A phenylalanine, set beside an isoleucine on a strand, marked one end of the binding site on Csl4, an exosome complex component from Schizosaccharomyces pombe. The site also took in the target's N-terminal loop and the strands and loops nearby.

Target sequence: MNLVLPGQVVARGAPNGEGTVKRGDYIISTRTGIFDPEKNSVTYPRKVEETAVLPNVGSIVLARVSRINARQATVNISVVDDVCTKDEFQGVIHVQDIRATEKNKVKVQNSFRPGDIVRALVISLGDGSSYFLTTARNDLGVIFAQSSETGEQMFPVDYQHMQTKSGYTEMRKCAKPILDE

Starting minibinder, 93 residues: SLFKAFGMFTLTDFMIDNVDESQDISNQIIELIEEMKEAEESEKEDIQEQIDELIEELMADYVEEYAKTPAGQIGIKLNRKKYRQSVQRLINL

Folding the sequences together gives this model.
């Protein structure tokens, strides 16, 4: 069998087919599967009945903040338990679920901004349209943000502040980094 | 996509942009996949360990490019898992 992995050169000089791209004279696989030299294509020959990965209570998700208001942040989930999903799912982080302590002092706009990437825990399957999430754990919260002022990536300096390399600071509910893998 | 937000390539796109750097390793992984398909049960763990070592070697430049940030470390973890799943899909063919 002509087994191929993504990134492998499979042919030269001919037009690419399904599952391949042409870069200069190279035809390179973008997929996992079997190479067909007549079509310059890579396909996986078995019927794909993949169980869709869905968020469940207890799942750790990565999501992008789409919008906020005074009561909650709305997010789009794209990773569930370290597996990228085909479809995005909507989630909500209610203001009382942002931090475990001092809940009456928490403000959504000081915790999240649109465009942020957040690690969160699914606490409820929600209302059929949105999963309910929490960041009320020190390892949950914003893992990636860019400054609205400079466009630069920000880095956490404490549990409530992120800073650009140029020194500009914004408030976020920060996730404690997990660097063990 | 998440990787666009992180300002990083997926592993596949990184390999396509650096195509000459990975072909020997990828070919070795394919050879081990074919060996795994014919292996006795007692041999499979050793073959899998060799595959995992080659995956780390294949990813070495990708890791060097992105490992210095928390976002990069997350992206690396996701792509390592995805590539290992691709290998398993070929073994199961």
């Amino acid at each position: 069998m002509n087994l191929v992995l993504p990134g492998q050169v499979v042919a030269r000089g001919a037009p690419n087919g399904e599952g391949t791209v042409k870069r200069g004279d190279y035809i390179i696989s973008t997929r996992t599967g079997i190479f067909d030299p007549e079509k310059n294509s890579v396909t996986y020959p078995r019927k794909v009945e993949e169980t869709a990965v869905l968020p469940n209570v207890g799942s750790i998700v990565l999501a992008r903040v789409s919008r906020i208001n005074a009561r909650q942040a709305t997010v789009n989930i794209s990773v569930v338990d370290d597996v990228c999903t085909k479809d995005e799912f909507q989630g909500v982080i209610h203001v009382q679920d942002i931090r475990a302590t001092e809940k009456n002092k928490v403000k959504v706009q000081n915790s999240f901004r649109p465009g942020d990437i957040v690690r969160a825990l699914v606490i409820s399957l929600g209302d059929g349209s949105s999963y309910f999430l929490t960041t009320a754990r020190n390892d949950l919260g914003v893992i990636f943000a860019q400054s609205s002022e400079t466009g630069e990536q920000m880095f956490p300096v404490d549990y409530q502040h992120m800073q650009t390399k140029s020194g500009y600071t914004e408030m976020r509910k920060c996730a404690k980094p997990i660097l063990d893998e | 996509s998440l990787f666009k937000a992180f300002g990083m390539f997926t592993l596949t796109d990184f390999m396509i942009d650096n195509v000459d750097e990975s072909q020997d390793i990828s070919n070795q992984i394919i050879e081990l996949i074919e060996e795994m398909k014919e292996a006795e049960e007692s041999e499979k763990e050793d073959i899998q360990e060799q595959i995992d070592e080659l995956i780390e070697e294949l990813m070495a430049d990708y890791v060097e490019e992105y490992a210095k940030t928390p976002a990069g470390q997350i992206g690396i973890k996701l792509n390592r898992k995805k590539y290992r799943q691709s290998v398993q899909r070929l073994i199961n063919l």

Nothing here was measured in an experiment; all structures and binding effects were predicted by computation.

At the start, binder helix 1 lay against target I117 and F144, while helices 2 and 3 covered the target's N-terminal region. Helix 5 ran from target F144 past D82 and T32, bringing the binder's tail to target Y44 and R46. Each step made substitutions in the baseline, the best binder up to that point.

Step 1 changed L to I at position 2, I to L at 29, S to L at 86 and R to Y at 89. Predicted binding hardly moved, and the baseline stayed. Binder I2 shifted from target I117 to L62 and V79, and binder L29 still met target L5. In helix 5, L86 and Y89 packed more widely, but the hydrogen bonds to target T32 and Y44 disappeared, so gains may have offset losses.

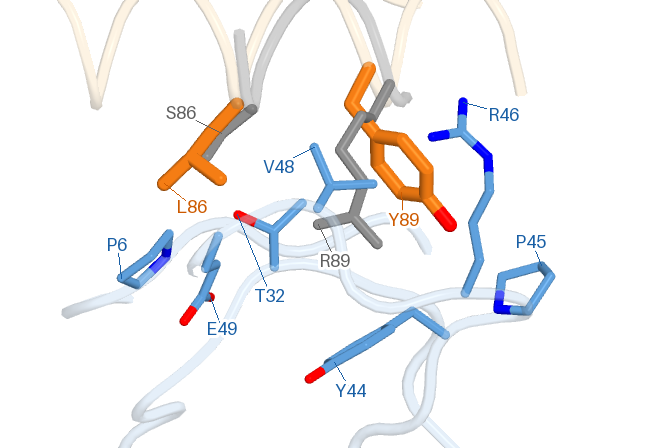
R to Y at 89 and S to L at 86, with old side chains gray, new ones orange and target residues, including T32, Y44 and V48, blue. These views use one predicted model apiece and draw its polar contacts as dashes; a bond that most other predictions lack is treated as absent in the text.

Step 2 combined L to M at position 2, I to Q at 16, Y in place of I at 74 and R to M at 89. The set was predicted to diminish binding and was dropped. Binder M2 had no lasting partner, and Q16 left target V21, R23 and I28 for T30. Binder Y74 left target I143 for P156 and the A175 to P177 loop, while binder M89 kept target Y44. Disturbed hydrophobic packing was a plausible cause, though no substitution was isolated.

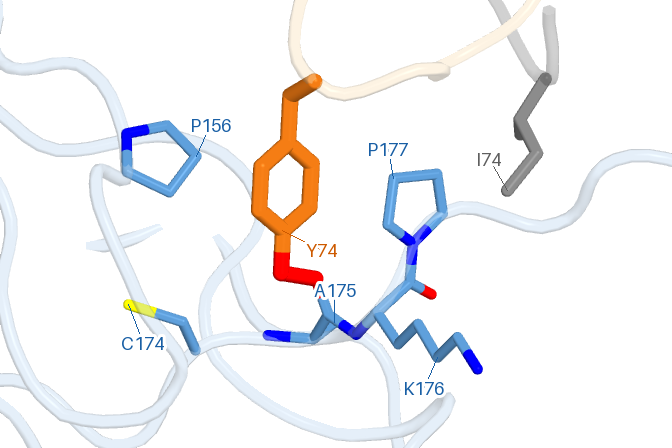
I to Y at 74 near target P156, A175, K176 and P177, with the old binder laid onto the new pose.

Step 3 introduced F to M at position 6, S to I at 26 and P to L at 70, which probably diminished predicted binding and were not kept. Binder M6 retained target I117 and F144, and L70, like the proline, made no steady contact. In helix 3, I26 added target L5, but neighbouring binder N27 lost its hydrogen bond to target Q8, a possible cost.

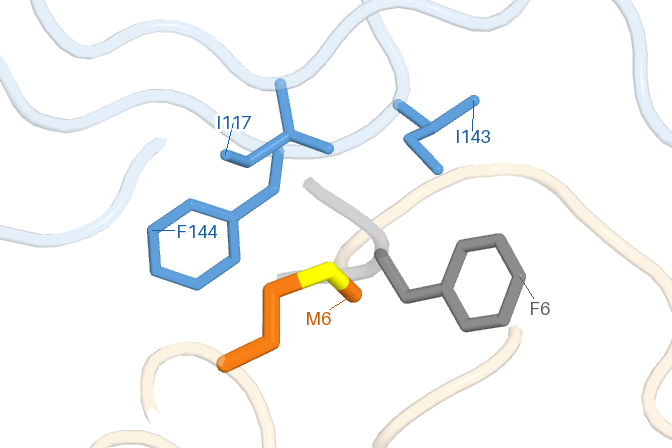
F to M at 6 near target I117, I143 and F144, with the old binder laid onto the new pose.

Step 4 made F to L at position 6, S to N at 22 and P to L at 70. These were predicted to diminish binding sharply, leaving the baseline in place. The binder could not be positioned reliably, so no new contacts explained the fall. Binder F6 had rested on target I117 and F144, whereas S22 only grazed target G7; leucine may have fitted poorly at 6.

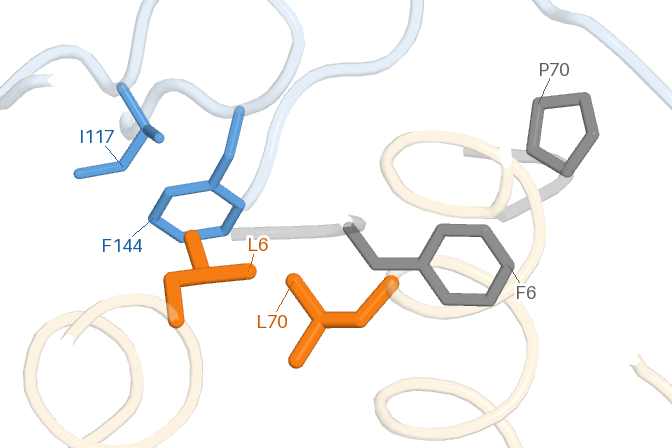
F to L at 6 and P to L at 70 with target I117 and F144, the old binder laid onto the new pose.

Step 5 changed Q to Y at position 23, T to Q at 69 and R to N at 89. Predicted binding held level, and none was carried forward. Binder Y23 gave up glutamine's hydrogen bonds to the backbone of target G7 and V9, while Q69, in a loop, settled against target F155, perhaps compensating. Binder N89 still bonded to target Y44 through its backbone, which required no arginine.

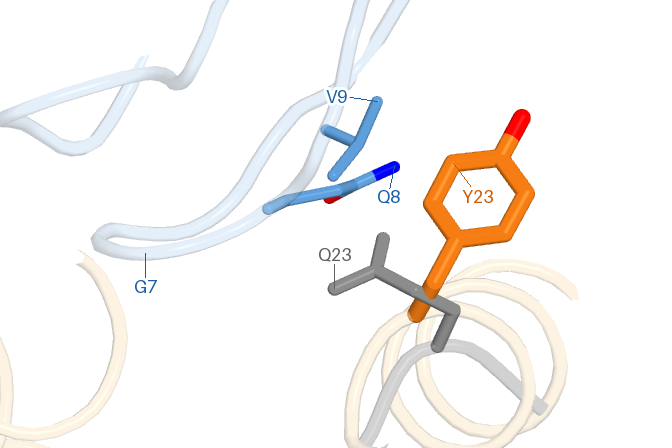
Q to Y at 23 beside target G7, Q8 and V9.

Step 6 brought L to I at position 2, F to K at 9 and K to R at 77. The trio was predicted to boost binding and became the baseline. Binder I2 kept target I117 and added L62 and V79, an aliphatic patch suited to a branched hydrophobe. Binder R77 preserved the salt bridge to target D82, and loop position 9 had no stable contact before or after. The wider packing may have helped, although I2 had also appeared in the neutral step 1.

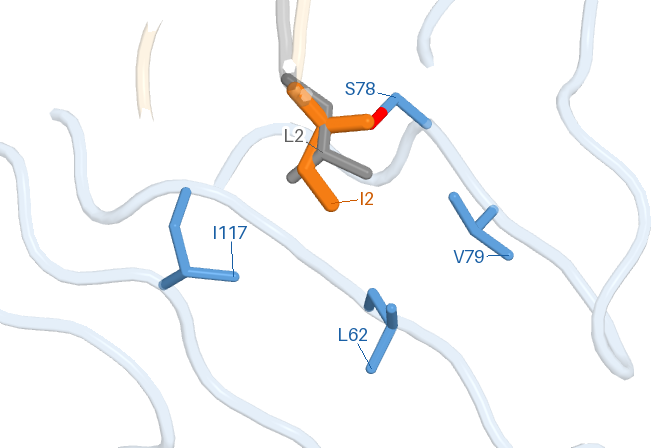
L to I at 2 among target L62, V79 and I117.

Step 7 was a single substitution, T to H at position 69, which was predicted to boost binding and was adopted. Threonine had brushed target Q153 and F155, and histidine only brushed F144. Neighbouring binder P70, however, gained packing against target F144 and Q153, suggesting an indirect effect on how the start of helix 5 sat.

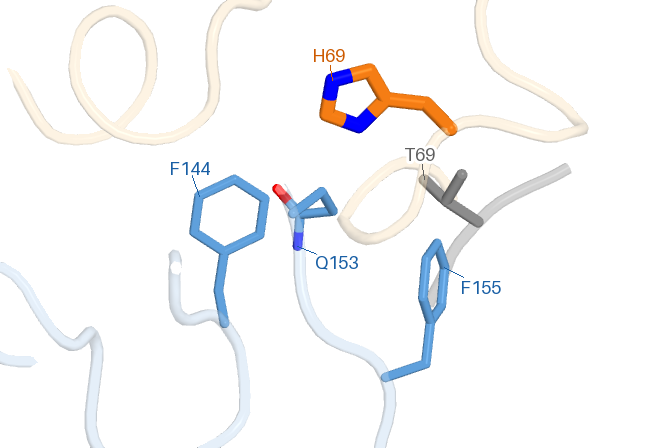
T to H at 69 near target F144, Q153 and F155.

Step 8 tried S to I at position 26, Q to R at 73 and L to I at 78, with no clear effect on predicted binding or change of baseline. Binder R73 reached target I178 and L179, and binder I78 kept target V79 and D82. Binder I26 added target L5 and G7, but the bond from N27 to target Q8 vanished again, possibly cancelling the gains.

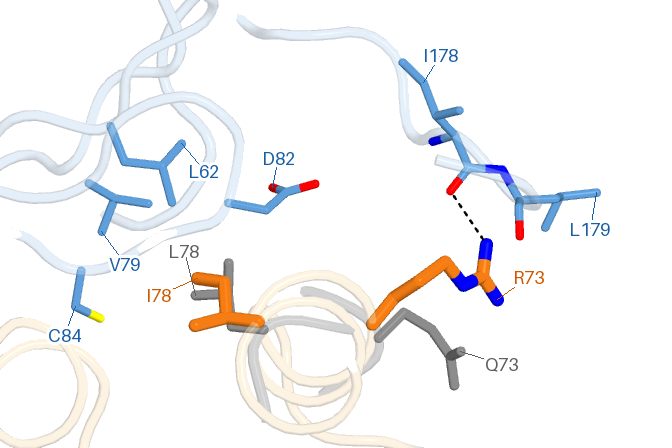
L to I at 78 and Q to R at 73 with target V79, D82, I178 and L179.

Step 9 joined S to I at position 26, H to T at 69 and P to L at 70. Predicted binding diminished, so the baseline stood. Binder L70 traded target F144, Q153 and F155 for I143 and P177, T69 found no steady partner, and N27 once more lost its bond to target Q8. Undoing step 7 may have contributed.

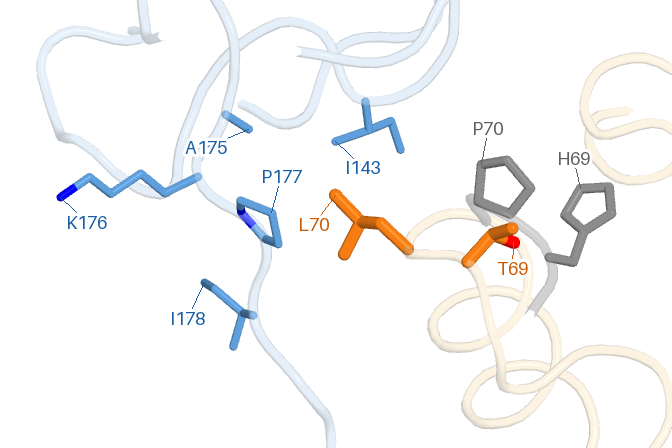
P to L at 70 and H to T at 69 with target I143, A175 and P177, the old binder laid onto the new pose.

Step 10 changed F to M at position 6, E to K at 34, P to L at 70 and L to I at 78. Together they were predicted to boost binding, and all entered the baseline. Binder M6 and I78 kept their predecessors' partners, and K34 stayed at the fringe near target M1 and L3. Binder L70 moved onto the nonpolar target I143, A175 and P177, with binder A71 also meeting I143. Since L70 had featured in losing sets, any benefit seemed to depend on its surroundings.

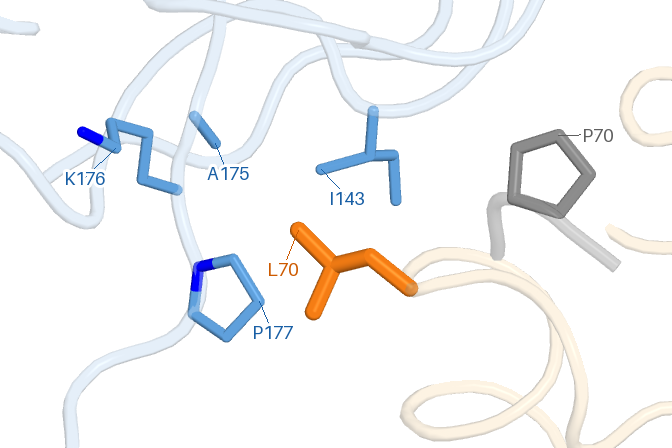
P to L at 70 near target I143, A175 and P177, with the old binder laid onto the new pose.

Step 11 changed only M to F at position 6, a reversal that was predicted to diminish binding and was discarded. The ring kept target I117 and F144 and added I143, yet binder A71 lost target I143 and binder F3 lost target C84. In this background, flexible methionine may have let the surrounding helices seat better.

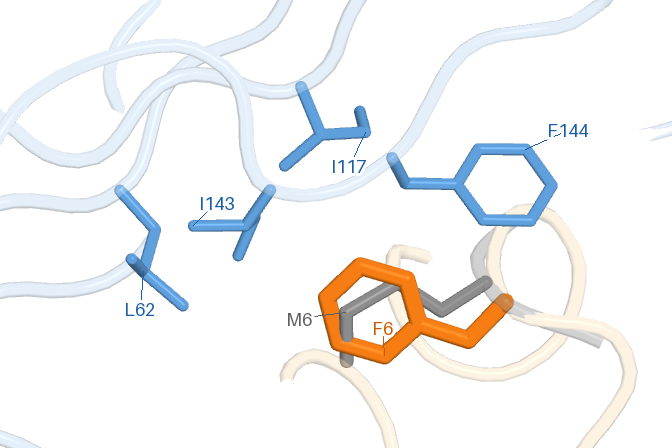
M to F at 6 among target L62, I117, I143 and F144.

Step 12 made S to Y at position 86, N to W at 92 and L to K at 93. Binding was predicted to diminish greatly, and the set was rejected. No dependable placement emerged. In the baseline, binder S86 hydrogen-bonded to target T32, the backbones of N92 and L93 bonded to target R46, and L93 nestled against target I34, Y44 and P45. Added bulk and charge may have disrupted that fit.

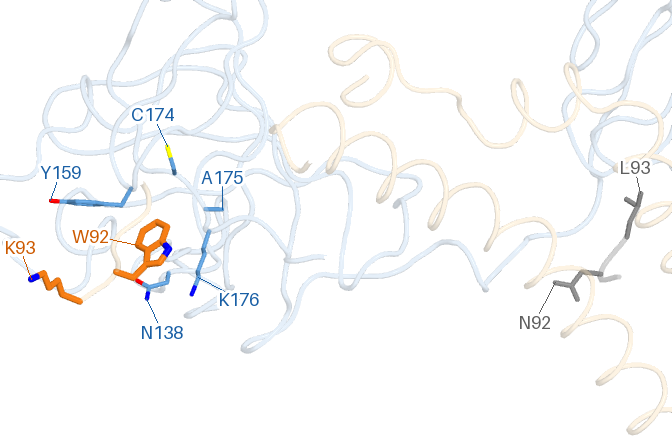
N to W at 92 and L to K at 93 with target N138, Y159 and C174 to K176, the old binder laid onto the new pose.

Step 13, R to V at position 89, left predicted binding much the same and was not retained. Valine exchanged the contacts with target Y44 for packing on target T32 and V48. As in steps 1 and 5, this helix 5 position appeared tolerant.

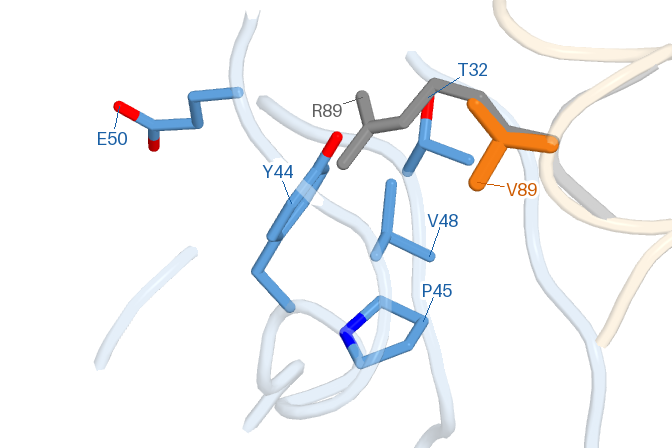
R to V at 89 near target T32, Y44 and V48.

Step 14 changed M to L at position 15, A to G at 67, H to T at 69 and I to L at 78. The predicted effect on binding was negligible, and the baseline remained. Binder L15 loosened its contact with target G7, and G67 had no steady partner. Binder T69 kept target F155, and L78 kept target V79 and D82. Histidine at 69 perhaps mattered less after the step 10 substitutions.

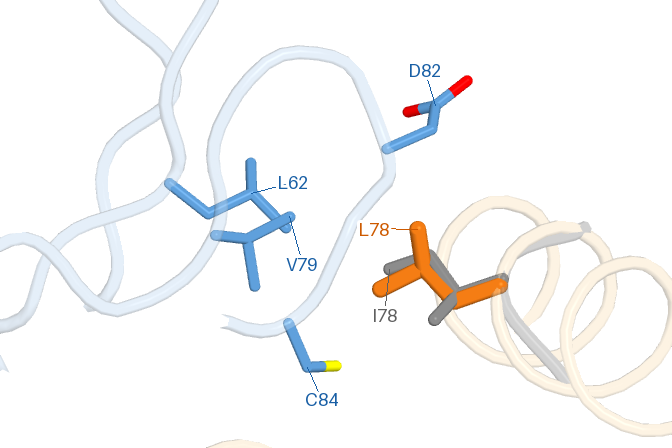
I to L at 78 near target L62, V79, D82 and C84.

The best design was that of step 10, with a confidently modelled interface and far better predicted binding than the start. It carried I2, M6, K9, K34, H69, L70, R77 and I78.

Final sequence: SIFKAMGMKTLTDFMIDNVDESQDISNQIIELIKEMKEAEESEKEDIQEQIDELIEELMADYVEEYAKHLAGQIGIRINRKKYRQSVQRLINL

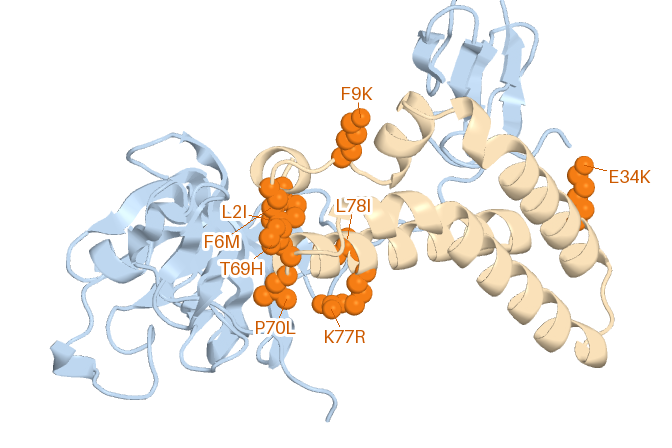
The final complex, with the target pale blue, the binder pale orange and side chains that differ from the start as orange spheres.

Overall, the predictions favored nonpolar binder side chains at 2, 6, 70, 74 and 78, covering target L62, V79, I117, I143 and F144, with a positive charge at binder 77 facing target D82. Only methionine at 6 and histidine at 69 had support from single substitutions, each in one background. The favored designs also kept binder I16 against target V21 and I28, binder N27 bonded to target Q8, a small polar S86 at target T32, and hydrophobic L90 and L93 at the binder's end. Position 89 accepted varied chemistry. On the weaker evidence of combined substitutions, the predictions discouraged leucine at 6, glutamine at 16, isoleucine at 26, tyrosine at 74, and aromatics at 86 and 92 together with lysine at 93.